Mutating a nanobody against ribonuclease P protein

The target, the ribonuclease P protein component from Alphaproteobacteria: MFSKPVKIKKRPDFLRIAKNGVKEVRSGLVLQALRRETPTESNPEPAIRIGYTASKKIGKAVVRNRAKRRLRALCAELLPVEGIHGFDYVVIARFKTAGAPYQKLFNELQDALRCIKNVAD

The starting nanobody (numbered sequentially, like the target): QVQLVQSGGGLVQAGGSLRLSCAASVRTFNDYAIGWYRQAPGKQRELVADIFGSRWPRYADSGKGRFTISRDNAKNTVYLQMNRLKPEDTAVYYCHAERYIGGIEEAWGQGTQVTVSS

Co-folded model of the target and the binder:
């Protein structure tokens, strides 16, 4: 059993991932991913880290919180099987996130996570 | 069950270049971080470089700017190009693969000597 993803809370972490990471855009969400630098101390199982954001442009707090709740549910299901240890992920709510069919968001996030693994040379 | 077969290495003059190769026998090559550690006499084994997938390399400061890691997915092989070699690069170089699937799964290659003469 691998460790559960650790929540990213600090704004500098979100900014670093946005600046340096890879972005996968889908109609219902955006995924950012970044491999963390070489660890500075022994860690037998480097964590998967996950952050959630929603722009004020997508709606009021109720809408943003609903969107984030849906993204958290998706990541709880998908990161254990698709996530890469040692990576920082941010999933960004879009206009459609709060209302889109759950299966559509699931397929989009799964595809985005798999694209992070599979890069054309 | 991962098997790693190393090639390359040897004796080279300072300023020269070497290319190390590591072929992996795995069903899910893309799930592993694969790269090299090195160990000089009397020193601890240290990361030199590794790569996850084709676009996520990491480099130790000691080789940054001189070393390049890459992979050939068709051959399940990772390469370390070492340029402008220094006597301080002299060590045994070990290929290493790791992934996390409910715990660490890792493998080491047999090791190859790299000797850089002044």

Every structure and every gain, loss or tie below was computed rather than measured.

1. The first mutation was F52→V in the nanobody's CDR2, where phenylalanine lay against target R35, I84 and F87. Predicted affinity was essentially unchanged, so the starting design remained the incumbent. Valine lost R35 but kept I84 and F87, while binder S54 and R55 gained contacts around target K117. A smaller hydrophobic group apparently sufficed.

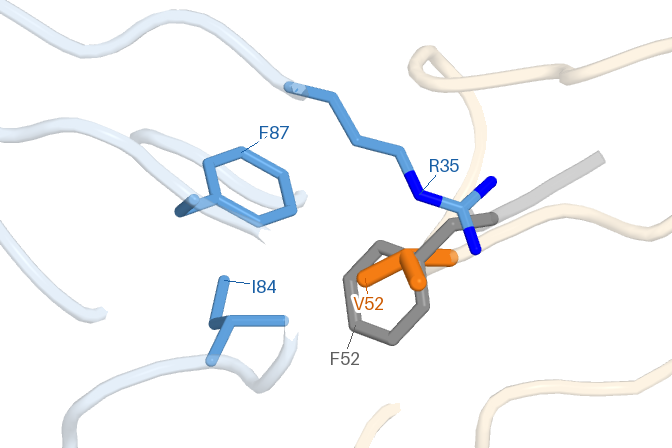
F52→V beside target R35, I84 and F87, with the old side chain gray, the new one orange and target residues blue. Here and below, any dashes link polar atoms that lie close in one sampled model; only those that persist from model to model count as bonds in the text.

2. S54→M replaced a CDR2 serine that hydrogen-bonded to target D121. The verdict for modelled binding was severe impairment, with no reliable docked structure. Methionine lacks the hydroxyl and may have been too bulky here.

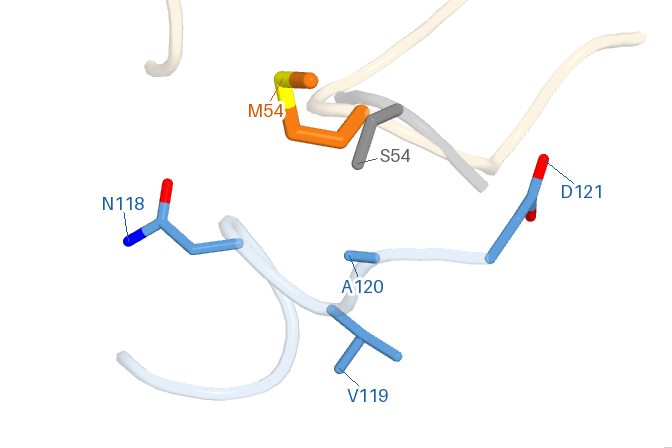
S54→M with target N118, V119, A120 and D121.

3. R58→S shortened a CDR2 arginine that touched target R35, E37 and T38, despite sharing R35's charge. Calculations indicated that this strongly disfavored complex formation, leaving the binding mode uncertain. The long side chain's contacts probably outweighed any repulsion.

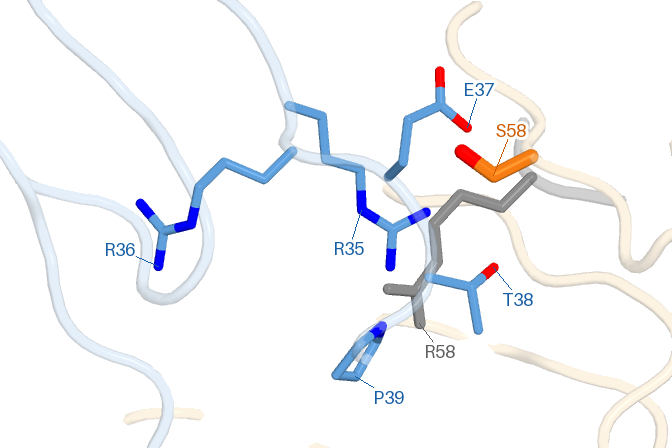
R58→S near target R35, E37 and T38.

4. W56→T altered the CDR2 tryptophan that rested against target V22, A33, L34, R35, F87 and I116 and hydrogen-bonded to R35 through its backbone. The prediction was a large loss of affinity, and no convincing complex emerged. Threonine presumably could not cover this broad, mostly hydrophobic patch.

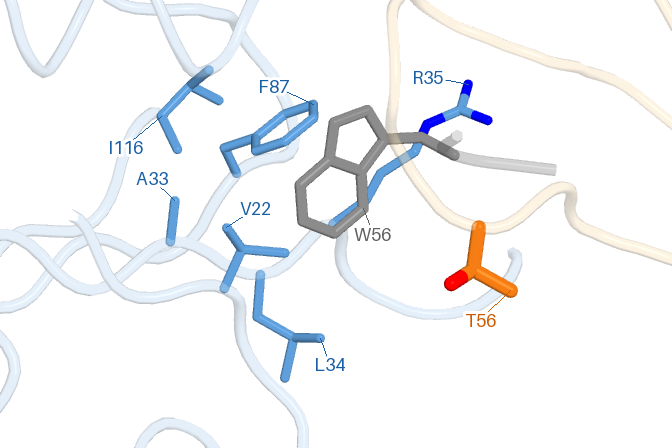
W56→T among target V22, L34, R35, F87 and I116.

5. F52→N returned to the phenylalanine against target R35, I84 and F87. Modelled binding suffered badly, and the nanobody could not be placed reliably. Since the similarly sized valine was tolerated, the likely problem was a polar amide facing hydrophobic neighbors.

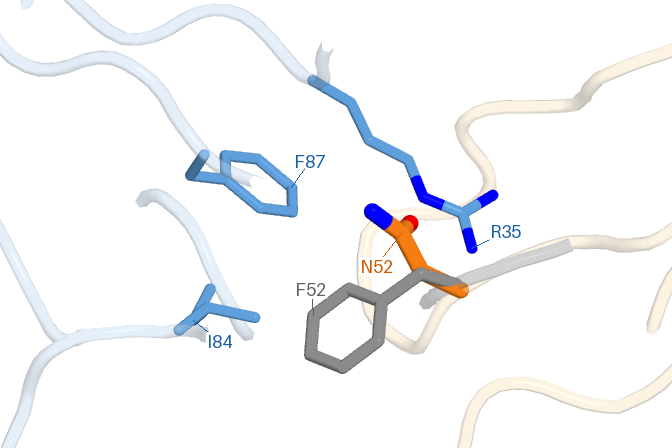
F52→N beside target R35, I84 and F87.

6. I51→E put a charge on a CDR2 residue that only grazed target R35. The calculations strongly disfavored this complex and gave no dependable structure. So marginal a contact does not explain that. This position usually faces a nanobody's core, so glutamate may have disturbed the loop's support.

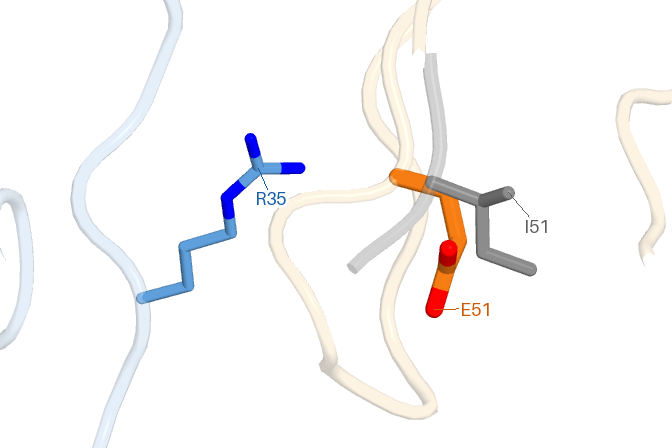
I51→E near target R35.

7. I104→R changed a CDR3 isoleucine that brushed target P44. The predicted outcome was a gain of affinity, and this variant became the incumbent. Arginine itself only skimmed target M1. Elsewhere, binder Y100 gained a backbone-to-backbone hydrogen bond with target H85, and binder R55 met target K117 and N118, although binder F52 lost target R35. The benefit may therefore have come indirectly, from how the loops settled.

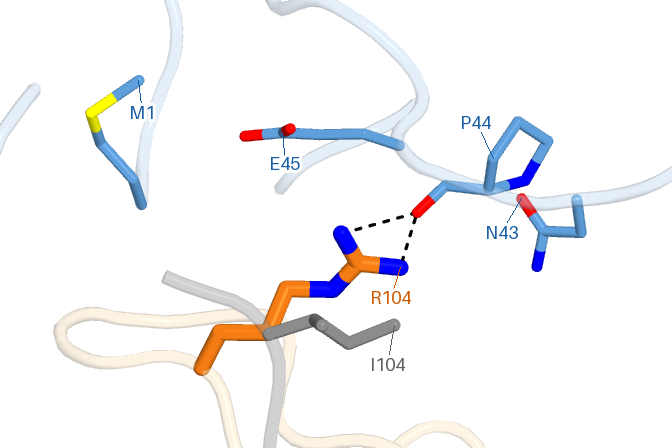
I104→R with target M1, N43, P44 and E45.

8. Y59→D, made on the new incumbent, replaced a CDR2 tyrosine with no consistent target contact. Modelled binding was severely impaired, with no trustworthy placement. The contacts offer no explanation, though the ring might have helped hold the nanobody's own structure together.

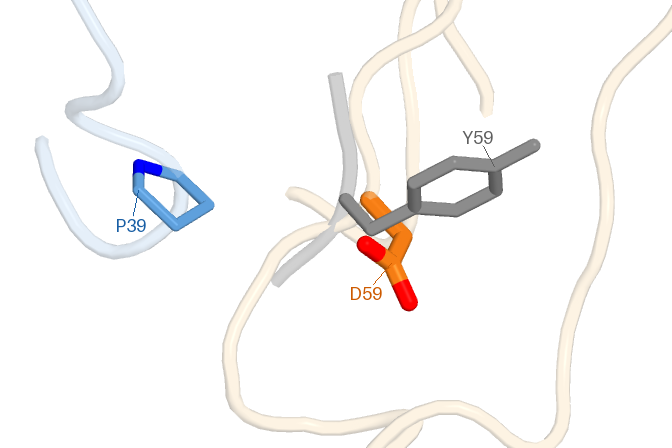
Y59→D near target P39.

9. R104→K swapped the CDR3 arginine that skimmed target M1 for another positive residue. The calculations found this roughly neutral, so arginine stayed. Lysine lightly touched target H85, and binder R55 lost its contact with target K117. Either long, basic side chain seemed acceptable at this edge of the interface.

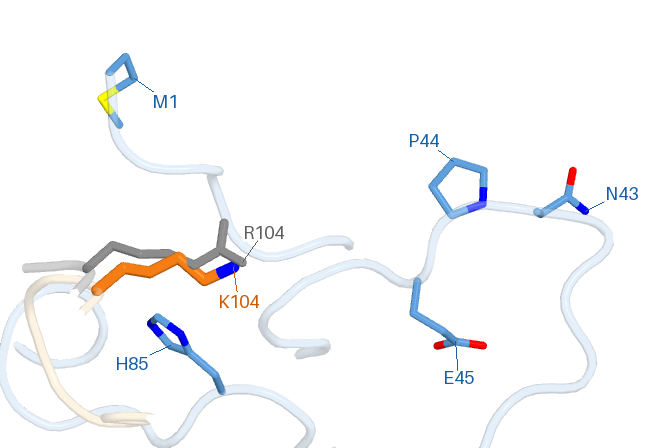
R104→K with target M1, P44 and H85.

10. W56→F tried a smaller aromatic in CDR2. In the incumbent, tryptophan contacted target V22, L34, R35, F87 and I116, and also hydrogen-bonded to I116's backbone. Predicted affinity fell, though less than with threonine. Phenylalanine kept most contacts, including its backbone bond to R35, but lost L34 and the I116 hydrogen bond. Both the size of the indole and its NH donor probably mattered.

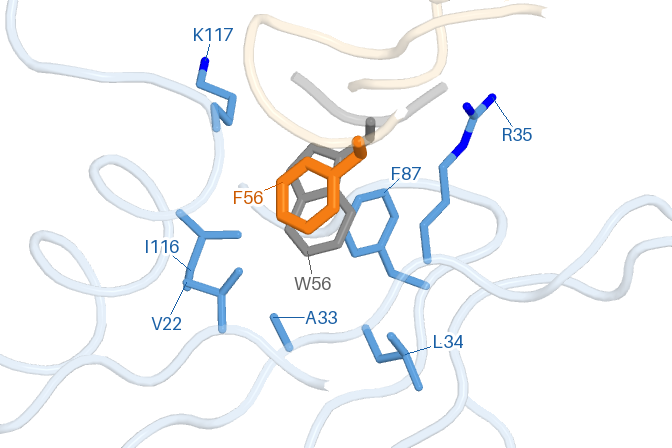
W56→F among target V22, L34, R35, F87 and I116.

11. R58→G removed the CDR2 side chain that now lay along target R35 and hydrogen-bonded to T38. Binding was predicted to be far poorer, and no clear docking arrangement survived. As with serine, a short residue apparently could not replace arginine's reach.

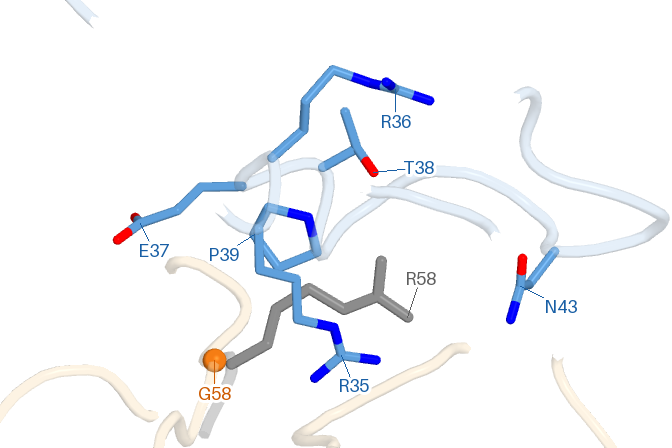
R58→G near target R35, E37 and T38.

12. R55→K exchanged a CDR2 arginine that touched target K117, N118 and V119 and hydrogen-bonded to the backbone of I116. Computed complex formation was about as favorable as before, and the incumbent stood. Lysine retained only V119, suggesting that the other contacts added little.

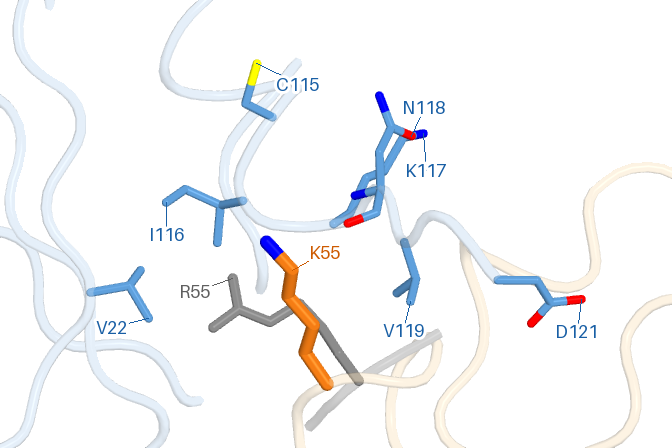
R55→K beside target I116, K117, N118 and V119.

13. Y100→L replaced a CDR3 tyrosine that leaned on target H85 and shared a backbone hydrogen bond with it. Predicted affinity rose, making this variant, which also carried R104, the incumbent. Leucine preserved both interactions and added target I84. Its branched, nonpolar side chain probably fitted that hydrophobic neighbor better than the long phenol had.

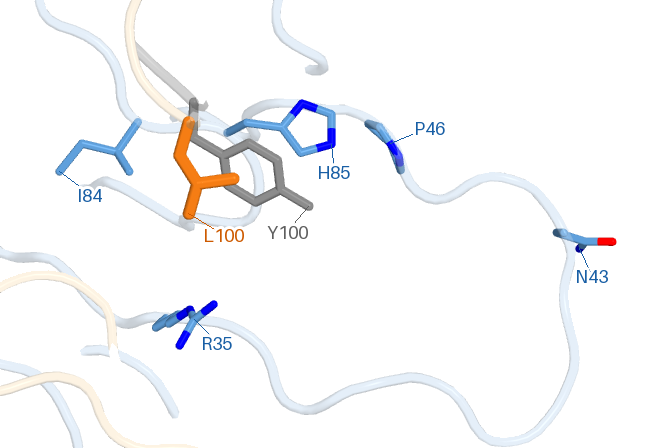
Y100→L with target I84 and H85.

14. I101→P changed the next CDR3 residue, which lay against target E82, I84 and K117. The modelled verdict was severe impairment. Proline kept E82 and reached target F2 but lost I84 and K117. Binder L100 lost its backbone bond to target H85, and binder R104 lost the H85 contact it had by then. New contacts with target E37 and T38 did not compensate. Proline's constrained backbone likely distorted the loop.

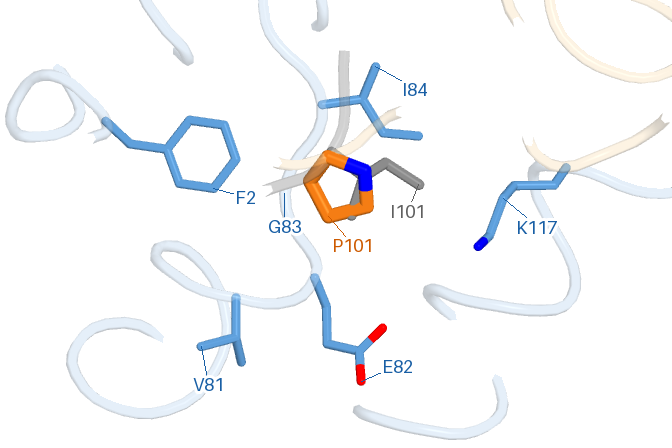
I101→P with target F2, E82, I84 and K117.

15. A33→V enlarged a CDR1 alanine at the fringe of target R35. Calculations indicated that this disfavored the complex. Valine still only grazed R35, while binder R104 traded target H85 for F2 and binder L100 gained a backbone hydrogen bond to H85. The extra bulk may have nudged CDR3, but these changes do not clearly explain the loss.

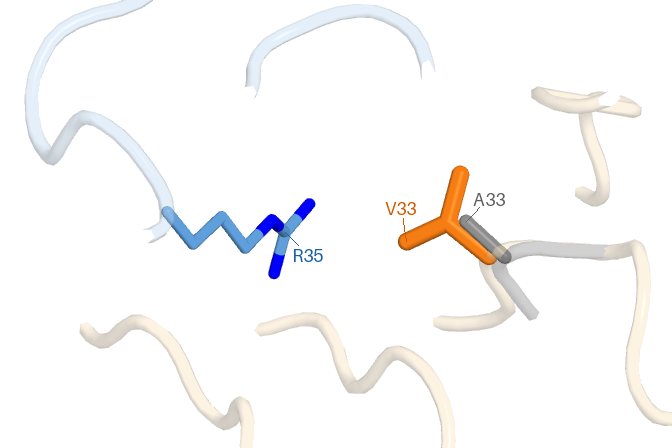
A33→V near target R35.

16. D50→E lengthened the CDR2 aspartate that formed a salt bridge with target R35. The predicted outcome was a steep loss of affinity, with no credible bound structure. Because the charge was unchanged, the extra methylene probably misplaced the carboxylate or crowded its surroundings.

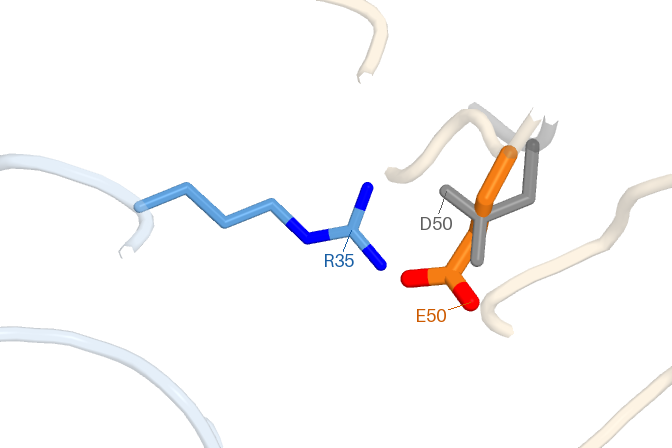
D50→E beside target R35.

17. I101→V trimmed the CDR3 isoleucine against target E82, I84 and K117. Modelled binding hardly changed, and isoleucine was retained. Valine kept E82 and I84 but lost K117, while binder framework residue L47 picked up target T38. Unlike proline, it presumably preserved the loop's shape along with the hydrophobic contact.

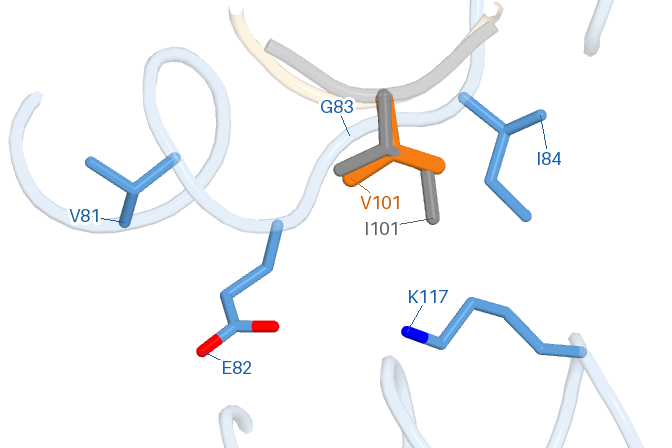
I101→V with target E82, I84 and K117.

18. G53→P stiffened CDR2 at a glycine that just reached target K117. The calculations strongly disfavored complex formation and settled on no reliable arrangement. The turn may have needed backbone angles that proline cannot adopt.

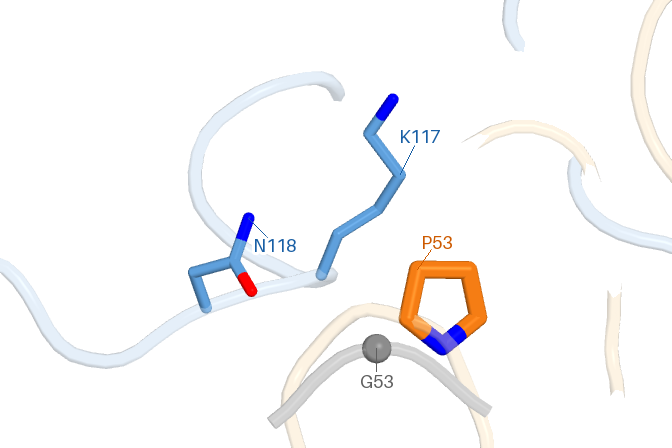
G53→P near target K117 and N118.

The best design overall carried I104→R and Y100→L. It was predicted to bind far better than the start, with a confidently modelled interface.

Its sequence: QVQLVQSGGGLVQAGGSLRLSCAASVRTFNDYAIGWYRQAPGKQRELVADIFGSRWPRYADSGKGRFTISRDNAKNTVYLQMNRLKPEDTAVYYCHAERLIGGREEAWGQGTQVTVSS

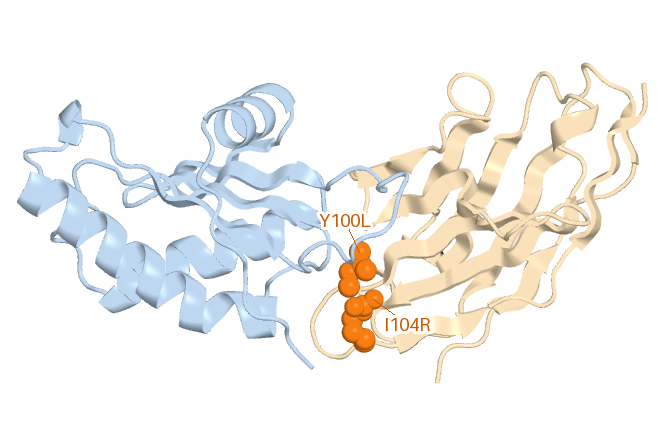
The whole final complex, with the target pale blue, the binder pale orange and the side chains at 100 and 104 as orange spheres.

For this target, the predictions favored a binder built around CDR2. That meant tryptophan at 56 covering target V22, L34, F87 and I116, a hydrophobic residue at 52 against target I84 and F87, and both the short acid D50 and the long R58 beside target R35. Binder S54, which ended up hydrogen-bonded to the backbone of target K117 and V119, was best left alone, while position 55 accepted arginine or lysine. In CDR1, D31 formed a salt bridge with target K117 in both the starting and final models but was never tested.

In CDR3, the predictions favored leucine at 100 against target I84 and H85, isoleucine or valine at 101, and arginine or lysine at 104, where arginine hydrogen-bonded to H85 in the final model. They argued against shrinking 56 or 58, putting a polar residue at 52, enlarging 33, 50 or 54, introducing proline at 53 or 101, and placing acids at 51 or 59, even though those last two positions had little or no contact with the target.